# Fitting a nanobody to a bacterial prolyl isomerase

A loop glutamate, touched by two neighboring tyrosines of the starting nanobody, is the landmark of this binding site. Around it lie prolines, leucines, arginines and an aspartate, mostly in loops beside a stretch of helix. The target is a peptidyl-prolyl cis-trans isomerase from Gammaproteobacteria.

Target sequence: MPNYLKILLYFCFLVNTFHLNAKEEVKLRGESIQPDDLFPRIQLDTTAGNIIVELDRLRAPITSNNFLYYVVNGSYDGTIFHRVVKDFVVQGGGYNELFTERKSEGTIFNESGNGLKNEMFTIAMARENDPHSSMRQFYFNMSDNDNLDPGRSWGYTVFGNVTEGEDILELIANTKVHRHEELDWDDVPVRPIFLKKATLLKPEL

Starting nanobody: DVQLVESGGGLVQPGGSLRLSCAASESISGVYYLAWYRQGPGEQRELVAVITRNGDSAYADSVKGRFTISRDNAKNMVYLLMSNLRPEDTAVYYCNRVGYLPWGQGTQVTVSS

Co-folded model of the target and the binder:
Amino acid sequence: MPNYLKILLYFCFLVNTFHLNAKEEVKLRGESIQPDDLFPRIQLDTTAGNIIVELDRLRAPITSNNFLYYVVNGSYDGTIFHRVVKDFVVQGGGYNELFTERKSEGTIFNESGNGLKNEMFTIAMARENDPHSSMRQFYFNMSDNDNLDPGRSWGYTVFGNVTEGEDILELIANTKVHRHEELDWDDVPVRPIFLKKATLLKPEL
Amino acid sequence: DVQLVESGGGLVQPGGSLRLSCAASESISGVYYLAWYRQGPGEQRELVAVITRNGDSAYADSVKGRFTISRDNAKNMVYLLMSNLRPEDTAVYYCNRVGYLPWGQGTQVTVSS
Repeated sequence: MPNYLKILLYFCFLVNTFHLNAKEEVKLRGESIQPDDLFPRIQLDTTAGNIIVELDRLRAPITSNNFLYYVVNGSYDGTIFHRVVKDFVVQGGGYNELFTERKSEGTIFNESGNGLKNEMFTIAMARENDPHSSMRQFYFNMSDNDNLDPGRSWGYTVFGNVTEGEDILELIANTKVHRHEELDWDDVPVRPIFLKKATLLKPEL
Repeated sequence: DVQLVESGGGLVQPGGSLRLSCAASESISGVYYLAWYRQGPGEQRELVAVITRNGDSAYADSVKGRFTISRDNAKNMVYLLMSNLRPEDTAVYYCNRVGYLPWGQGTQVTVSS
């Protein structure tokens, strides 16, 4: 019994060294996923119907690769669009229907300086006040949201656009919402709208 | 652990040209995304140009048509050729592997009449 602490200390030292070396060797999350496809397409199978997004991996490589990582690992499957603000955004990717937070793999650098704007039917990353706090949550712009673009302050990173299912997004955006009493959140869909499955499509040709 | 050292900055008049260089301490042939960023006085760091392993590139709208990114994998070098420089291009320019820390010291470009 007393020897487990000594073994743990030695193992923690080796693990710390290994983690330090692993940090130094870590590549971009998702960089190896269809690496020659610079405009990958993702099908989002939702409760309301199917949406296809095309990512701009050249202008937002960190953000696009991070999104691809969650898609390919099935990490978005069974999440909900937990925040819907008509004529503004449809936000999801963070919670299941019980509002349990899905595991994030850490924050990413803010790529909002990439020249892509928060125009209607684009996909962008949600974040907290720290500009480099995006993790896994994303939103669709349901209007031209100039206030989300960078200026003197950091913006919200746009990394793609909707190519099919604009009408499906409009249906989601018009869903009945309420205040979630326990969480004290506004704009929560009364009936959950699921992202049932996100699928990386094969490259064309 | 991979060190990227920027050089080639300086003082230049509007309309002038500079070529920035970025020397890597290790092979870049396997590095998929290499980029130049810049940070102006009181501004946020912004993407200027990115180049893939296969030589595909993209540019910020503010520099498109004036700047050219390139990479020489054999020499472990990344370049930014800047032409028709404007005062708004004044910044510290950084080269990095996309998504990696830390940043280098950068190289100052000052465009002033």

Every structure here, and the effect of every substitution, is computed by prediction rather than measured. Each mutant is made from the best design so far, called the parent sequence, and compared with it. Residues are numbered sequentially along each chain, not by an antibody scheme, and CDR1 to CDR3 are the binder's variable loops.

## 1. Tyr33Glu + Gly99Met

What does Tyr33Glu + Gly99Met do to the starting design? The mutant ranks worse and is set aside.

In CDR1, the binder's Tyr33 rests against target Glu31 and Pro61 and hydrogen-bonds to target Arg57, while Gly99 in CDR3 only grazes target Leu28 and Ile62. The mutant cannot be placed reliably. Trading a ring for a negative charge near Glu31 is a plausible cause, though the methionine may also contribute.

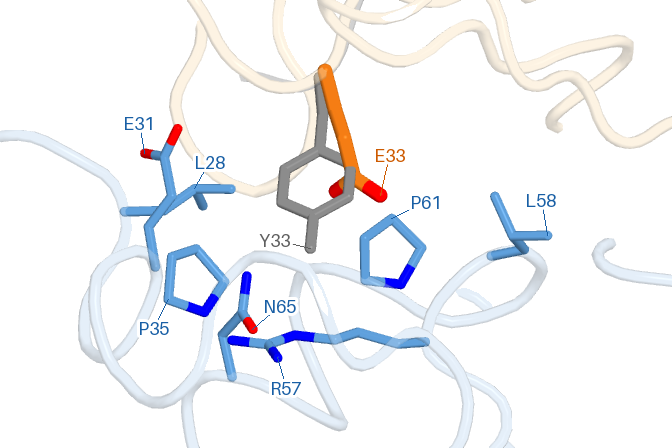
Tyr33Glu is laid onto the parent's pose, with the old side chain gray, the new one orange, and target residues including Glu31, Arg57 and Pro61 blue. In every panel, a dashed line is a polar contact in that particular model; only those that persist from model to model count as bonds in the text.

## 2. Tyr32Val + Tyr33Phe

How does the CDR1 pair Tyr32Val + Tyr33Phe fare? Predicted affinity rises sharply, and this mutant becomes the parent sequence.

Val32 gives up the tyrosine's hydrogen bonds to target Asp36 and the Pro35 backbone, but keeps its own backbone bond to target Glu31 and its packing against Glu31 and Pro35. Phe33 replaces the hydrogen bond to target Arg57 with packing, and adds contact with target Leu38 and a backbone bond to Glu31. Elsewhere, binder Arg53 gains a salt bridge to Asp36, and binder Tyr37 meets target Phe109. Nonpolar packing may suit this patch better than hydroxyl bonds, but this mutant cannot divide the credit.

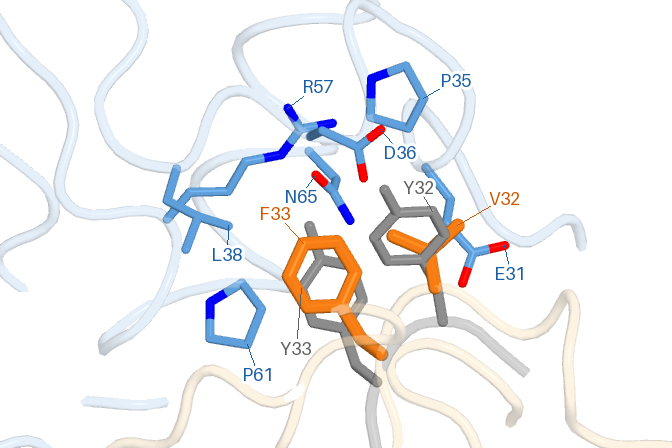
Tyr32Val + Tyr33Phe is shown with target Glu31, Pro35, Asp36, Leu38, Arg57 and Pro61.

## 3. Val31Ile + Val32Leu + Leu101Glu

What follows from Val31Ile + Val32Leu + Leu101Glu? It ranks far worse, so the parent sequence stands.

Leu32 still lies against target Glu31 and Pro35 but lacks the backbone hydrogen bond, and binder Phe33 loses target Pro61. Binder positions 31 and 101, marginal before, now make no consistent contact. The larger CDR1 side chains may nudge that loop out of place.

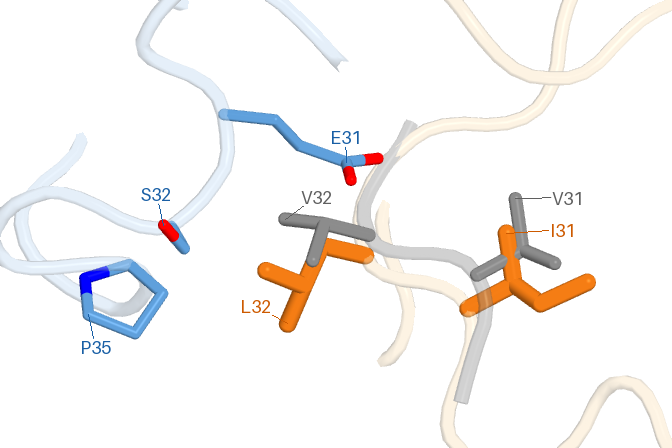
Val31Ile + Val32Leu appears beside target Glu31, Ser32 and Pro35.

## 4. Phe33Arg + Val50Thr + Pro102Leu

Which way does Phe33Arg + Val50Thr + Pro102Leu move the prediction? Predicted affinity falls steeply, and none of the three is kept.

In the parent, Phe33 nestles among target Glu31, Leu38, Arg57 and Pro61, Val50 in CDR2 contacts target Leu58, and Pro102 in CDR3 brushes target Lys23. No dependable pose emerges for the mutant, so blaming the added polarity at two packing positions is only an inference.

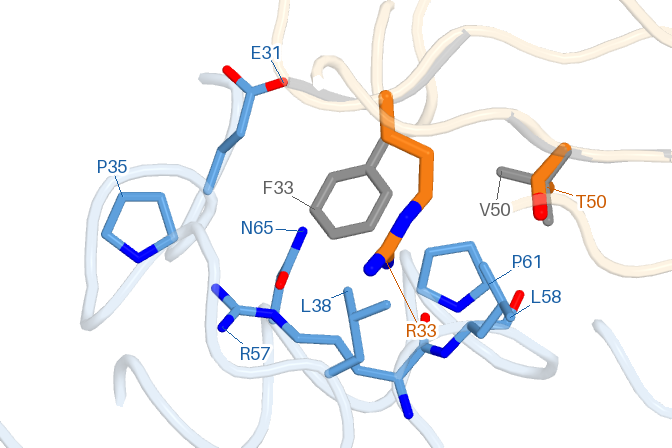
Phe33Arg + Val50Thr is overlaid on the parent's pose near target Glu31, Arg57, Leu58 and Pro61.

## 5. Val32Thr + Asp56Thr

What happens with two threonines, Val32Thr + Asp56Thr? The design ranks worse and is dropped.

Threonine resembles valine in shape, and Thr32 preserves the packing with target Glu31 and Pro35, yet the backbone hydrogen bond to Glu31 disappears. In CDR2, Thr56 keeps the aspartate's contact with target Leu38 and adds target Leu58. The lost bond may outweigh that gain.

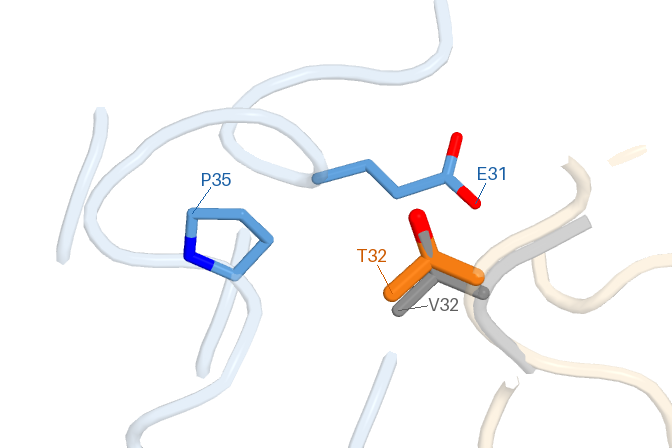
Val32Thr is drawn with target Glu31 and Pro35.

## 6. Phe33Val + Leu101Val

How does Phe33Val + Leu101Val compare with the parent sequence? It ranks much worse, and the parent stays.

The mutant's placement is uncertain. Since Leu101 in CDR3 scarcely reaches target Val26, suspicion rests mainly on position 33, where valine is probably too short to span target Glu31, Arg57 and Pro61 as the ring does.

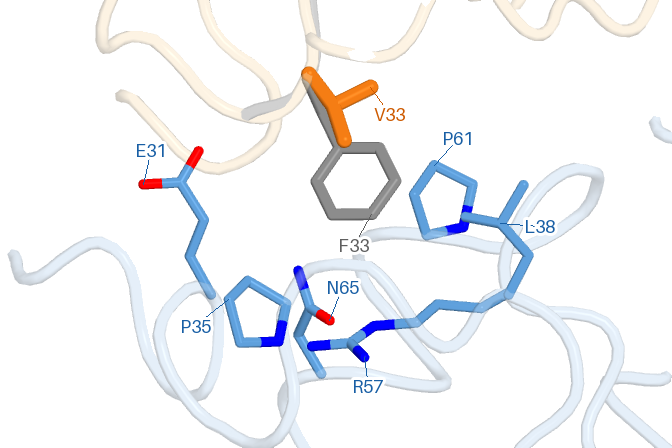
Phe33Val is superimposed on the parent's pose among target Glu31, Leu38, Arg57 and Pro61.

## 7. Asn54Tyr

What does Asn54Tyr do alone? It brings a large fall in predicted affinity, so asparagine remains.

Asn54 in CDR2 hydrogen-bonds to target Asp36, and with tyrosine there is no trustworthy pose. A compact amide is a good donor to a nearby carboxylate, whereas the much longer tyrosine may overshoot or crowd it.

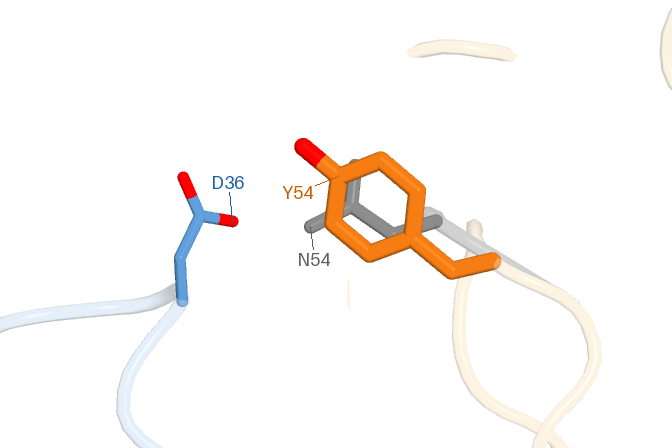
Asn54Tyr is shown next to target Asp36.

## 8. Val31Tyr + Phe33Arg + Tyr59Gln

Where does Val31Tyr + Phe33Arg + Tyr59Gln land? It ranks far worse and is not carried forward.

Arg33 forms a salt bridge with target Glu31 and bonds to the backbone of target Pro35, but also brings its positive charge close to target Arg57. The pose shifts, separating binder Val32 from Glu31 and binder Thr52 from target Leu38. Gln59 in CDR2 loses the backbone hydrogen bond to target Arg59, and binder Tyr31 finds no stable partner. A new salt bridge need not compensate for disruption around it.

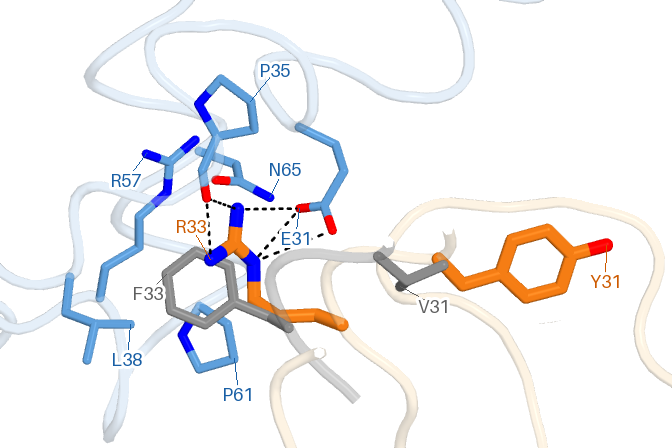
Val31Tyr + Phe33Arg appears with target Glu31, Pro35, Leu38 and Arg57.

## 9. Val32Leu + Leu101Tyr + Pro102Glu

What is the effect of Val32Leu + Leu101Tyr + Pro102Glu? Predicted affinity falls a long way, leaving the parent sequence unchanged.

Two peripheral CDR3 positions gain contacts: Tyr101 lies against target Ile108 and Phe109 and bonds to the latter's backbone, while Glu102 meets target Lys23. Binder Gln44 also bonds to target Trp154. However, target Glu31 loses both the backbone bond from binder position 32 and its salt bridge with binder Arg97. Those interactions seem to matter more than the new ones.

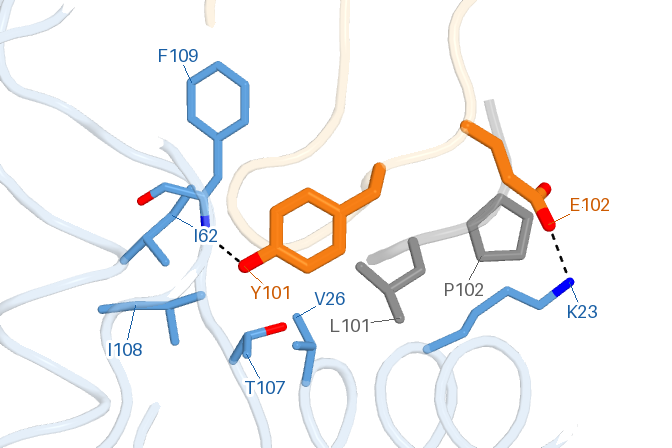
Leu101Tyr + Pro102Glu is drawn near target Lys23, Val26, Ile108 and Phe109.

## 10. Arg53Asn + Asp56Gln + Ser57Gly

How does the design respond to Arg53Asn + Asp56Gln + Ser57Gly in CDR2? The mutant ranks much worse and is discarded.

Arg53's salt bridge to target Asp36 vanishes, and Asn53 makes no lasting contact. Gln56 touches target Leu58 as well as Leu38, while binder position 57 still only skims Leu58. The missing charge pair is the likeliest explanation, although glycine could also loosen the loop.

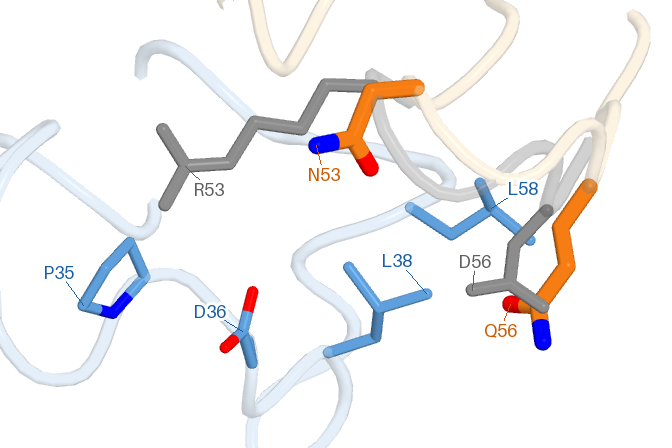
Arg53Asn + Asp56Gln is shown with target Pro35, Asp36, Leu38 and Leu58.

## 11. Asn54Lys + Arg97Leu + Val98Leu

What comes of Asn54Lys + Arg97Leu + Val98Leu? Predicted affinity falls heavily, and the parent sequence is retained.

In the parent, Asn54 bonds to target Asp36. In CDR3, Arg97 pairs with target Glu31 and leans on target Leu28, while Val98 contacts Pro61 and Ile62 of the target's helix. The mutant has no reliable pose. Replacing the partners of both acidic residues could explain this, but no single substitution can be blamed.

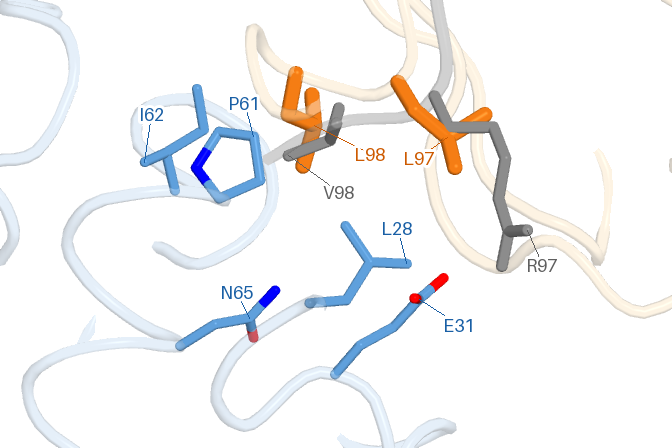
Arg97Leu + Val98Leu appears among target Leu28, Glu31, Pro61 and Ile62.

## 12. Gly99Ser

What does Gly99Ser change in CDR3? The mutant ranks far better and takes over as the parent sequence.

Glycine makes only glancing contact with target Val26, Lys27, Leu28 and Ile62, and serine is similarly light against target Lys27, Leu28 and Arg29. Binder Gln44, in the framework, gains packing with target Pro131. These contacts do not explain so large a gain; serine may help by restricting the loop's flexibility.

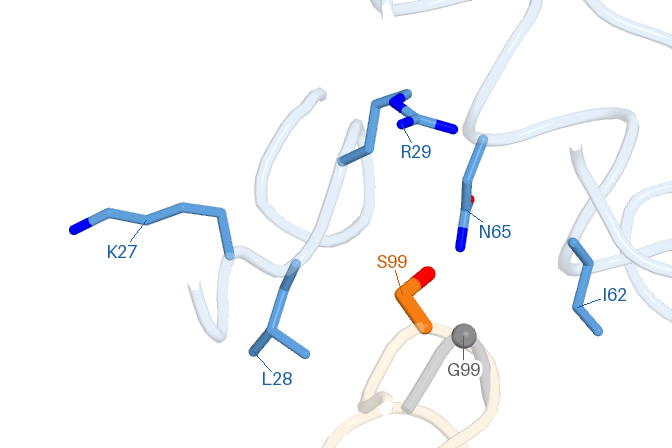
Gly99Ser is drawn beside target Lys27, Leu28, Arg29 and Ile62.

## 13. Phe33Asn + Val50Phe + Leu101Lys

How does Phe33Asn + Val50Phe + Leu101Lys perform? It ranks far worse, so none of it is adopted.

In this parent, Phe33 and Val50 both contact target Pro61, and Leu101 hardly reaches target Lys23, Glu24 and Glu25. The mutant cannot be positioned with confidence. Asparagine may leave the ring's space unfilled, while phenylalanine at binder position 50 may crowd the interface.

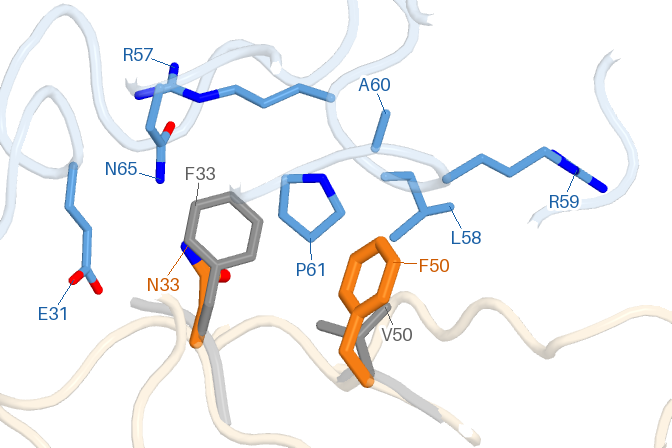
Phe33Asn + Val50Phe is laid onto the parent's pose near target Glu31, Arg57, Leu58 and Pro61.

## 14. Ser29Phe + Ser57Ala + Val98Leu

What results from Ser29Phe + Ser57Ala + Val98Leu? Predicted affinity rises, and all three enter the parent sequence.

Leu98 covers target Pro61 and Ile62, as valine does. Binder position 29 in CDR1 has no consistent contact before or after, and Ala57 still just grazes target Leu58. Binder Tyr100 and Pro102 even lose their packing with target Val26. Leucine might fit the helix more snugly, but the contacts leave the gain unexplained.

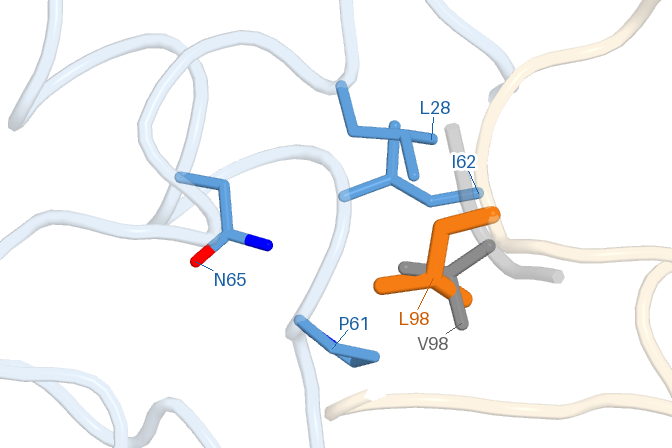
Val98Leu is shown with target Leu28, Pro61, Ile62 and Asn65.

## 15. Ser99Thr

What difference does the extra methyl group of Ser99Thr make? Predicted affinity falls sharply, and serine stays.

In the current parent, Ser99 sits against target Val26 and Leu28 and hydrogen-bonds to the backbone of target Lys27. Threonine contacts Lys27 and Leu28 but loses that bond and the Val26 packing, and binder Arg45 parts from target Phe109. There may be too little room for a branched side chain to aim its hydroxyl.

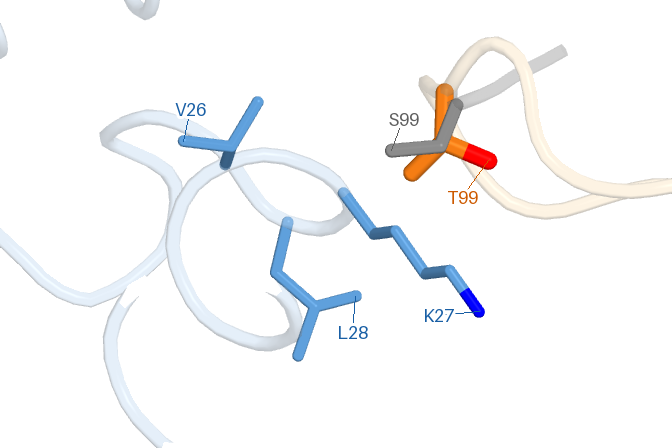
Ser99Thr appears alongside target Val26, Lys27 and Leu28.

## 16. Phe33Tyr

What happens when Phe33Tyr restores the starting residue? The design ranks far worse, so phenylalanine is kept.

Both rings contact target Glu31, Arg57 and Pro61, and tyrosine adds a hydrogen bond to Arg57. The contacts alone therefore do not account for the drop; stripping water from the hydroxyl may cost more than the bond returns. This isolated comparison suggests that Phe33 contributes to the gain in mutant 2.

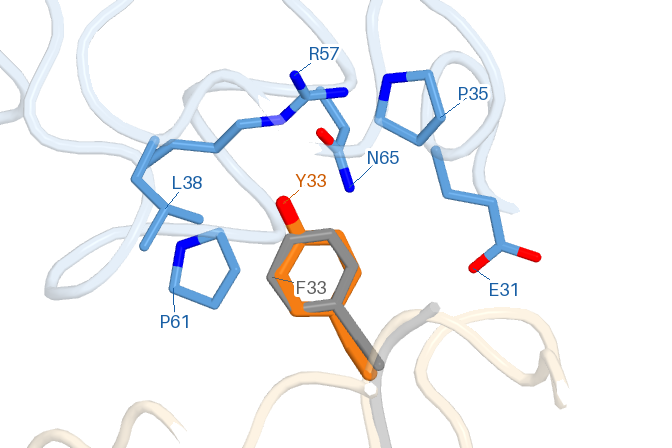
Phe33Tyr is drawn among target Glu31, Pro35, Arg57 and Pro61.

## The best design

Mutant 14 is the overall best, ranking far better than the start, with a confidently predicted interface. It carries Ser29Phe + Tyr32Val + Tyr33Phe + Ser57Ala + Val98Leu + Gly99Ser.

Final nanobody: DVQLVESGGGLVQPGGSLRLSCAASESIFGVVFLAWYRQGPGEQRELVAVITRNGDAAYADSVKGRFTISRDNAKNMVYLLMSNLRPEDTAVYYCNRLSYLPWGQGTQVTVSS

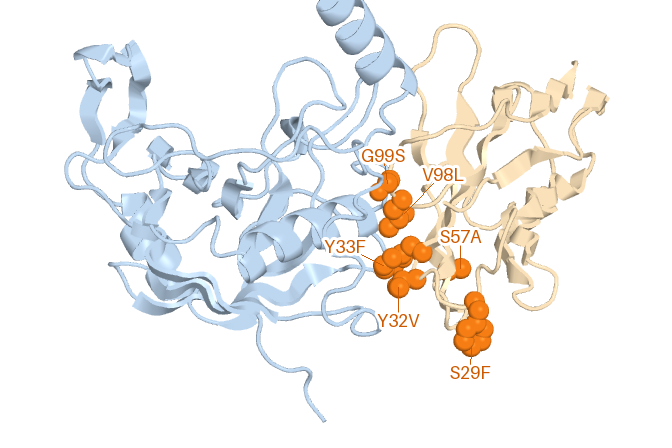
The whole final complex shows the target in pale blue and the binder in pale orange, with side chains that differ from the start as orange spheres.

## What this target wants from a binder

The predictions favor a binder organized around target Glu31. Binder Val32 packs there and offers a backbone hydrogen bond, Arg97 supplies the opposite charge, and Phe33 lays a plain aromatic ring across target Glu31, Arg57 and Pro61. In CDR2, they favor the positive Arg53 and the compact donor Asn54 facing target Asp36. In CDR3, they favor a small, unbranched serine at 99 and accept valine or leucine at 98 against the target's helix. Framework residues extend the interface toward target Phe109, His132 and Trp154, but their preferences are untested.

The clearest substitutions to avoid, each predicted to be costly alone, are Phe33Tyr, Asn54Tyr and Ser99Thr. Combined mutants also argue, less directly, against charged or small residues at binder position 33, against leucine or threonine at 32, and against gaining peripheral contacts at the expense of those with target Glu31 and Asp36.